Side-chain replacements in a minibinder against an SsgA family protein

The target is an SsgA family sporulation and cell division regulator from Streptomycetaceae: MDYRFYHYTTGVLRLPAPEGPVHVPTELRYSDADCLAVHMTFHVPGNPSVTWVFGWELLGEGTIHPAGEGDVRVAPAPDAPCDVDLLLRAPEGEVRVRYSARDLREFVGRVRAMSARSLSRMSQEADRELLDILEGA

The starting design is a minibinder of 67 residues: SLTLDEVIEKLSKKLGLPLYFKGEKGVKVFLVVINNFYEKGLITEEEYEEAKEAIREFLKEERRKRN

The predicted pose of the binder on its target:
Amino acid sequence: MDYRFYHYTTGVLRLPAPEGPVHVPTELRYSDADCLAVHMTFHVPGNPSVTWVFGWELLGEGTIHPAGEGDVRVAPAPDAPCDVDLLLRAPEGEVRVRYSARDLREFVGRVRAMSARSLSRMSQEADRELLDILEGA
Amino acid sequence: SLTLDEVIEKLSKKLGLPLYFKGEKGVKVFLVVINNFYEKGLITEEEYEEAKEAIREFLKEERRKRN
């Protein structure tokens, strides 16, 4: 899949002692073909990388107030006002990774700045298609 | 027929990509993603149509809740 740009950050996975905190290099990838989505890749040491696909707006909203439900939730960290907690729930377990809110906001801001016209067009086309789907073929 | 969550899970397993799309905002993102996957041949026509049917049922239920 061709990506328009990559944004790199590092999260912190909190583990109980003695292992302590683990740094998780993370890539946020954006493609014009999936202009409403982000491909977020986590590099947990000693494990294969994992990529999750979800709406990038969730990351922006999560820097301000709790956002998402179920398997992906993003919220300001209650004990660290400059950080955001990302909770990922998968069948094999769930993890909480903490990121700089500034880093996530920078990614979202870059998406909005680079894709404003494309986002408007794709959003309008998606809304029309949703109406077509609801009313039948 | 499968619910929206069940279709998303089915496609996630097929593609080896955890996909998350929830609620009214999520379904719009999901539609854009499955259009791209279908265009690229990553999902079949049957899977694409099944996903759109699940979207329709979700939208009907959300309209009902608003009333």

The structures and binding outcomes here are all predictions, with no measured affinities behind them.

The site combines a strand, a loop and a helix of the target. The binder's first strand and the loop after it pair with the target strand around Val53. The binder's second helix lies against the loop containing Leu36 and the helical stretch from Ser123 to Leu134, while its third helix covers the target's Ile133 and Leu134. Each variant is built on the running best, initially the starting design, and compared with it. Replaced residues always belong to the binder, and the residues they contact belong to the target.

The first variant combines Lys28 to Arg, Asn36 to Lys and Ile55 to Val. Lys28, in the second helix, lies against Leu36, Ala126 and Leu130, hydrogen-bonds to Ser123 and forms a salt bridge with Asp127. Asn36, further along, touches Ala33 and hydrogen-bonds to Asp34, and Ile55 in the third helix touches Ile133. The predicted result is a large loss of binding, with no reliable bound arrangement. Arginine keeps the charge but may be too broad for the lysine's space, although any of the replacements could be responsible.

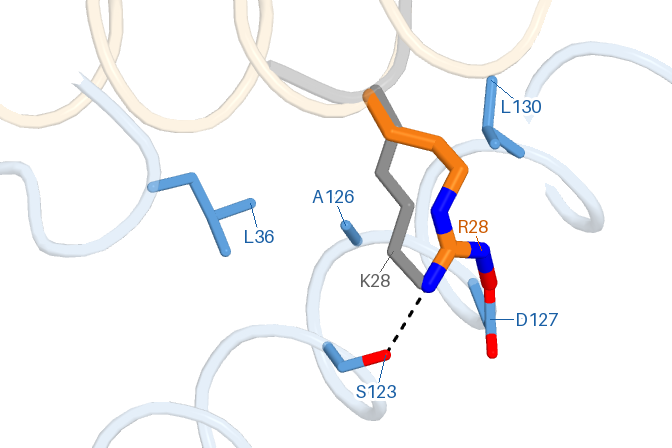
Lys28 to Arg near the target's Leu36, Ser123 and Asp127, with the old side chain gray, the new one orange and target residues blue. Each close-up shows one of several predicted models, with close polar atoms joined by dashes; the text follows the consensus of the predictions, so the two can differ.

The next replacement is Leu31 to Glu, in the second helix, where the leucine rests on Glu129, Leu130 and Ile133. Predicted binding strength shrinks sharply, and the binder finds no dependable position. A carboxylate is probably costly to bury against Leu130 and Ile133, and Glu129 would repel it.

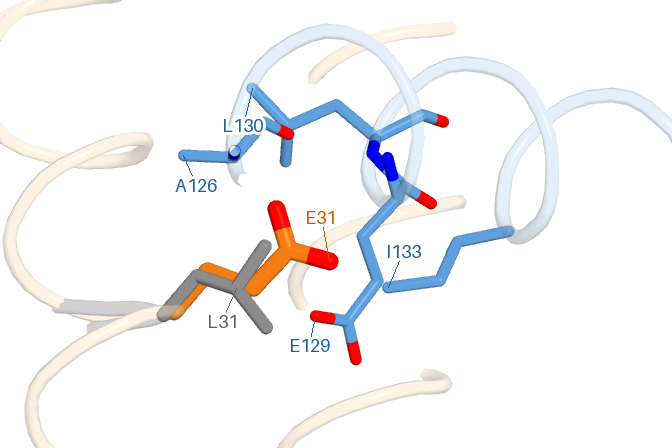
Leu31 to Glu, overlaid on the earlier design's pose, beside the target's Glu129, Leu130 and Ile133.

Another variant makes Lys28 to Gln, Val29 to Asp and Asn35 to Ser, all in the second helix. Lys28 pairs with Asp127, Val29 sits against Leu36, Ala37 and Gly55, and Asn35 hydrogen-bonds to Glu129. Binding is expected to deteriorate greatly, and no convincing complex emerges. Glutamine cannot form the salt bridge, aspartate brings charge to a nonpolar patch, and serine may fall short of Glu129. Their effects cannot be separated.

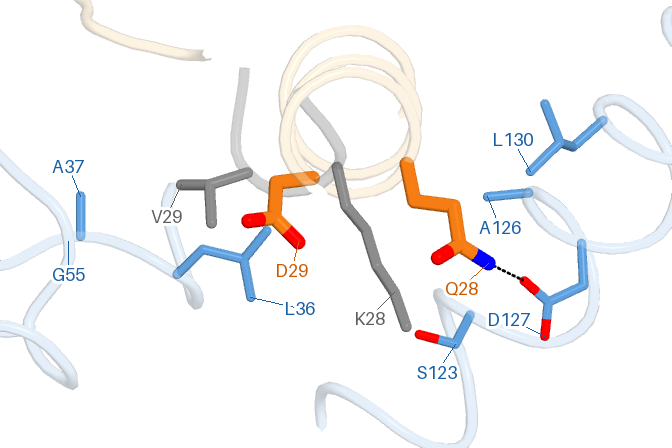
Lys28 to Gln and Val29 to Asp, with the target's Leu36, Ala37, Gly55 and Asp127.

Leu19 to Pro alters the binder's first strand, where the leucine touches Val53. This is a large predicted regression from the running best, leaving the binder's placement uncertain. The neighbors at positions 18 and 20 make backbone hydrogen bonds with Val53, and a rigid proline between them plausibly distorts that pairing.

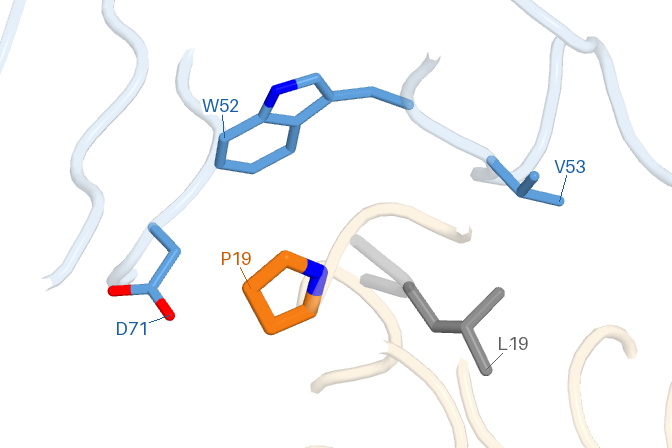
Leu19 to Pro, overlaid on the earlier design's pose, near the target's Trp52, Val53 and Asp71.

Tyr20 to Ala falls in the loop just after that strand. The tyrosine touches Phe54, Leu58, Glu69, Asp71 and Val72, and hydrogen-bonds to the backbone of Glu69, while its own backbone pairs with Val53. The computed call is a gain in binding, and this variant becomes the running best. Ala20 keeps the backbone pairing and touches Trp52 and Val72; elsewhere, Ile55 loses contact with Ile133. The contacts alone do not explain the gain, though a smaller side chain may let the backbones settle together more easily.

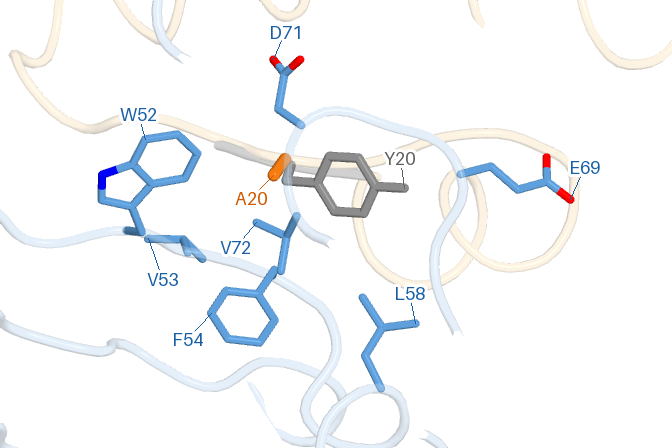
Tyr20 to Ala among the target's Trp52, Val53, Phe54, Glu69 and Val72.

With Ala20 carried forward, the next variant makes Phe21 to Gln, Lys28 to Tyr and Val33 to Lys. Phe21, in the loop, rests on Val53 and Phe54. In the second helix, Lys28 pairs with Asp127, and Val33 only grazes Asp34, Ala37 and Val53. Modelled binding strength falls steeply, and no trustworthy complex forms. Lost aromatic packing, a lost salt bridge and a long charged side chain in place of valine could each contribute.

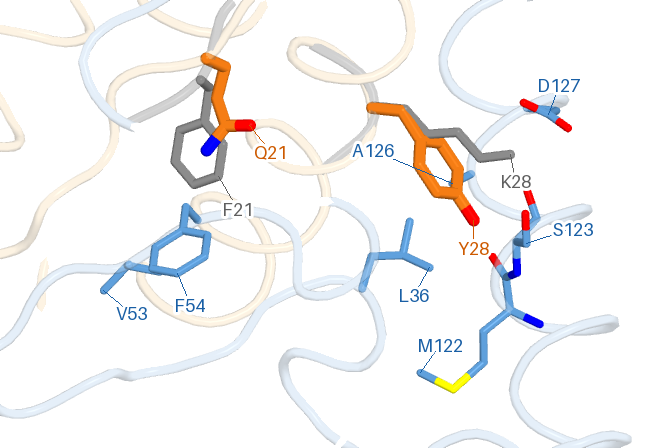
Lys28 to Tyr and Phe21 to Gln, overlaid on the earlier design's pose, with the target's Leu36, Val53, Phe54 and Asp127.

Leu19 to Tyr returns to the strand residue that touches Val53. Binding is predicted to deteriorate, so the running best stands. Tyr19 still touches Val53 and the binder's Pro18 gains contact with Thr51, but its Val32 and Asn36 no longer pack against Asp34. The larger ring may nudge the binder out of place. Given the proline result too, position 19 seems to favor a moderately sized side chain that fits a strand.

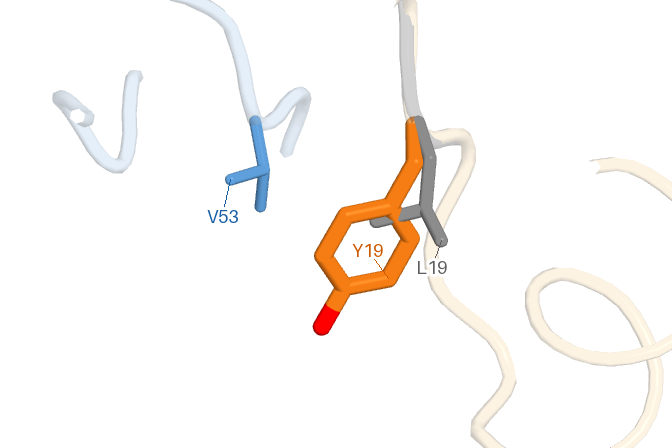
Leu19 to Tyr beside the target's Val53.

Lys28 to Phe changes only the lysine that runs past Leu36 and Leu130 to Ser123 and Asp127. The prediction is a severe regression from the running best, without a credible bound structure. A ring offers nonpolar surface but neither a hydrogen-bond donor nor a charge, which suggests that hydrophobicity alone is insufficient here.

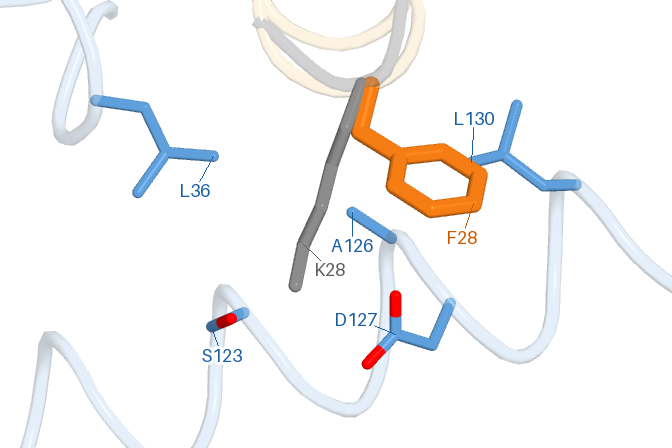
Lys28 to Phe, overlaid on the earlier design's pose, with the target's Leu36, Ser123, Asp127 and Leu130.

Lys28 to Asn puts a small amide in place of the same partner of Ser123 and Asp127. The computed call is a large loss of binding, and the binder has no well-defined position. Asparagine can hydrogen-bond, but it is neutral and probably too short to reach those residues.

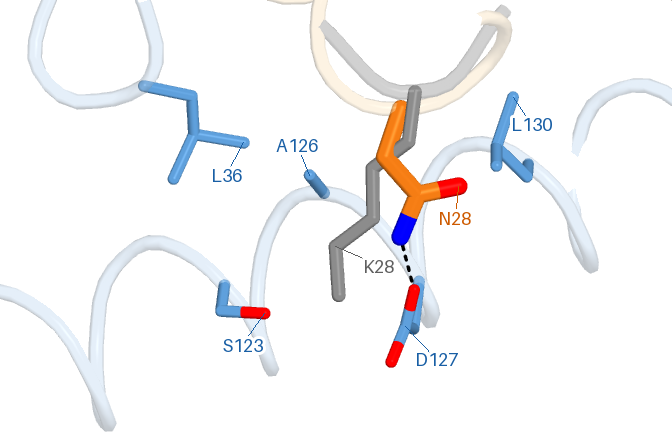
Lys28 to Asn near the target's Ser123, Ala126 and Asp127.

Lys28 to Glu reverses the charge facing Asp127. Predicted binding strength drops heavily, again with no reliable complex. Glutamate would repel the aspartate. Together, the single replacements suggest that this position needs both a slender nonpolar stem and a positive tip.

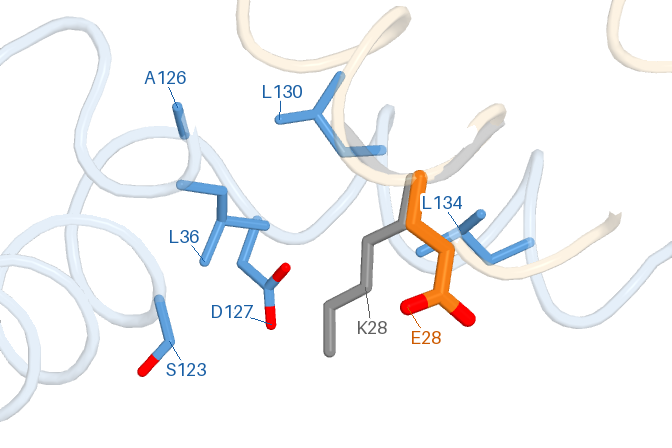
Lys28 to Glu near the target's Ser123, Asp127 and Leu130.

The next variant joins Lys22 to Gln, Val32 to Lys and Lys60 to Ala. Lys22 in the loop touches Glu69 and Gly70, Val32 in the second helix touches Asp34 and Leu36, and Lys60 in the third lies on Leu134. Binding is expected to deteriorate greatly. Gln22 retains only Gly70, Lys32 touches Leu36 and Ala126, and Ala60 hardly reaches Leu134. The binder's Asn36 also stops packing against Ala33 and Asp34. Contact thins in several places, so no single replacement can be blamed.

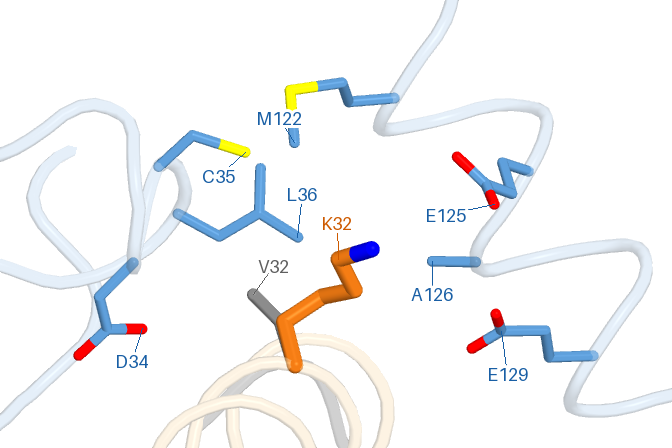
Val32 to Lys near the target's Asp34, Leu36 and Ala126.

Arg56 to Ile changes a third-helix residue that lies against Ile133. It is a predicted regression from the running best. Ile56 still touches Ile133, but the binder's Leu31 loses that contact, and its Val32 and Asn36 no longer pack against Asp34. A side chain branched near the backbone may fit less well than arginine's flexible stem and shift the neighboring helix.

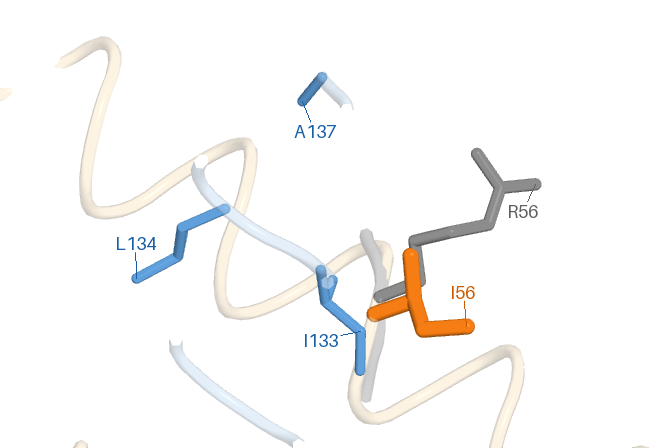
Arg56 to Ile beside the target's Ile133, Leu134 and Ala137.

Val29 to Ile and Asn36 to Ala come together in the second helix. Val29 touches Leu36, Ala37 and Gly55, while Asn36 touches Ala33 and Asp34 and hydrogen-bonds to the latter. The computed call is a large gain in binding, making this the running best. Both new residues keep the same neighbors, although Ala36 gives up the hydrogen bond, and Ile55 regains contact with Ile133. Isoleucine may fill the nonpolar patch more fully, and alanine favors a helix more than asparagine does. Neither is tested alone, so the credit belongs to the pair.

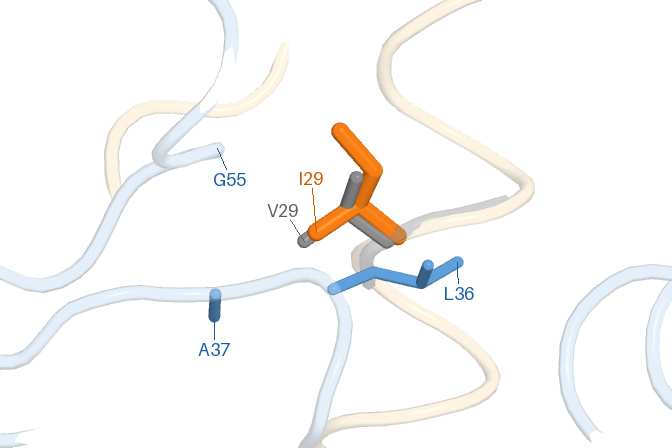
Val29 to Ile against the target's Leu36, Ala37 and Gly55.

With Ala20, Ile29 and Ala36 in place, Lys25 to Arg alters a second-helix residue that reaches Glu61 in the starting design but now has no stable partner. Predicted binding strength stays about the same, and the replacement is not kept. Arg25 forms salt bridges with Glu57 and Glu61, and the binder's Leu17 gains contact with Val53. Such charge pairs may yield little when water competes for both partners.

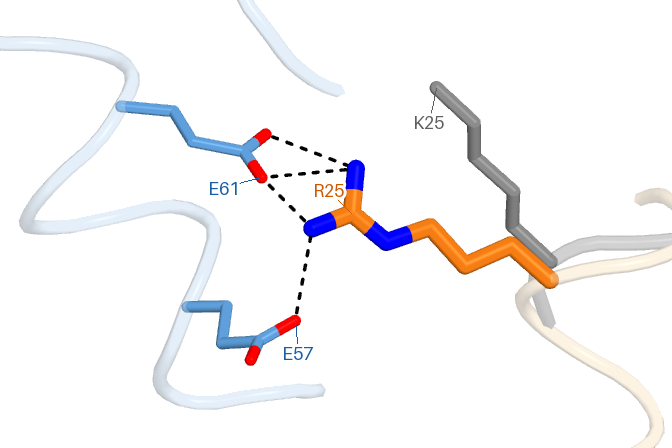
Lys25 to Arg with the target's Glu57 and Glu61.

Phe37 to His is paired with Ile55 to Ser. Phe37 in the second helix rests on His39, and Ile55 in the third touches Ile133. Binding is predicted to deteriorate sharply. His37 only brushes Met1 and Asp34, and Ser55 makes no lasting contact. Although the binder's Leu17 gains Val53, Lys28 no longer packs against Asp127, and Leu31 and Asn35 lose their contacts with Glu129. Making these nonpolar positions polar may loosen the helices, with the share of each replacement unknown.

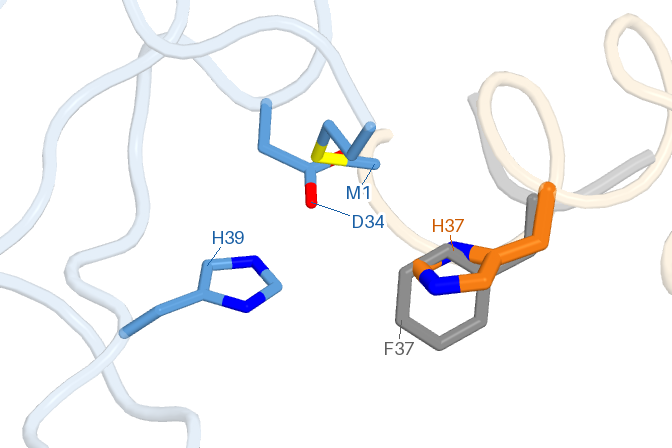
Phe37 to His near the target's Met1, Asp34 and His39.

Another variant combines Pro18 to Lys, Asn35 to Arg and Tyr48 to Phe. Pro18 in the strand touches Trp52 and pairs its backbone with Val53, Asn35 hydrogen-bonds to Glu129, and Tyr48 in the third helix just grazes Glu129. The prediction is an improvement on the running best, which this variant replaces. Lys18 keeps the proline's contacts and adds a backbone hydrogen bond with Thr51 and a salt bridge with Asp71. Arg35 forms a salt bridge with Glu129, while Phe48 has no stable target contact. Elsewhere, the binder's Lys22 gains Gly70 and Val33 gains Asp34 and Val53, but Ala20 loses Val72 and Ile55 loses Ile133. The backbone NH that proline lacks and the new charge pairs are plausible causes, though none is isolated.

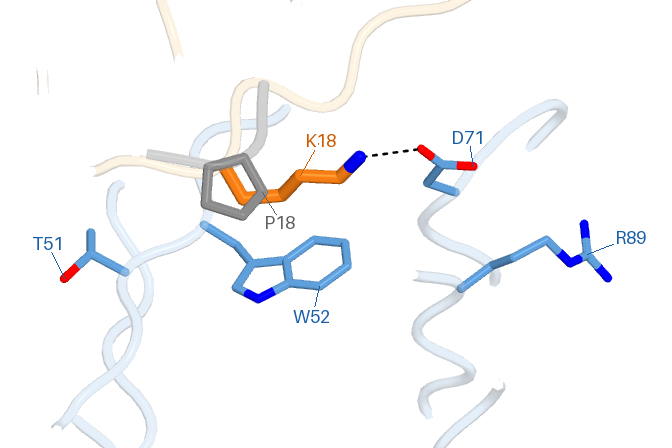
Pro18 to Lys with the target's Thr51, Trp52, Asp71 and Arg89.

That variant is the best overall, carrying Lys18, Ala20, Ile29, Arg35, Ala36 and Phe48. It has a confidently modelled interface and is predicted to bind far better than the starting design. Its sequence is: SLTLDEVIEKLSKKLGLKLAFKGEKGVKIFLVVIRAFYEKGLITEEEFEEAKEAIREFLKEERRKRN

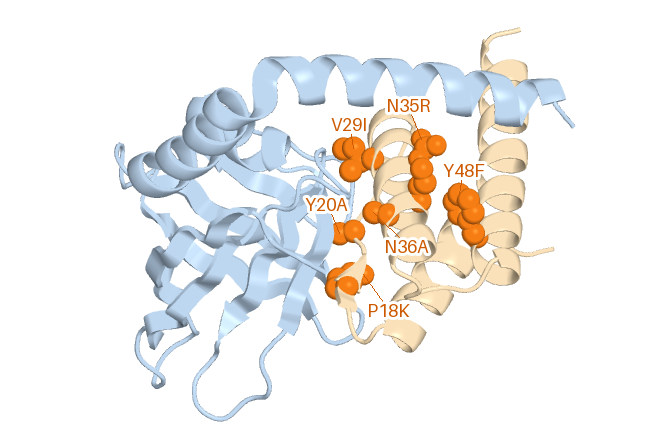
The whole final complex, with the target pale blue, the binder pale orange and the side chains that differ from the start as orange spheres.

Against this target, the predictions favor a binder that pairs its backbone with the strand at Thr51 and Val53, using leucine at position 19 and a small residue at 20, with Phe21 covering Val53 and Phe54. The second helix carries the core of the interface. It needs Lys28 reaching to Ser123 and Asp127, and Leu31 against Leu130 and Ile133. The favored designs also keep nonpolar residues at 29, 32, 33 and 37, and long, flexible side chains at 56 and 60 over the target's Ile133 and Leu134. Ile29 with Ala36, and Lys18 with Arg35 and Phe48, are supported only as groups.

The predictions argue against proline or tyrosine at 19, a neutral or acidic residue at 28, an acid at 31 and isoleucine at 56. They also caution against counting on extra contacts, since new salt bridges at position 25 leave predicted binding about the same, while trimming the large side chain at 20 improves it.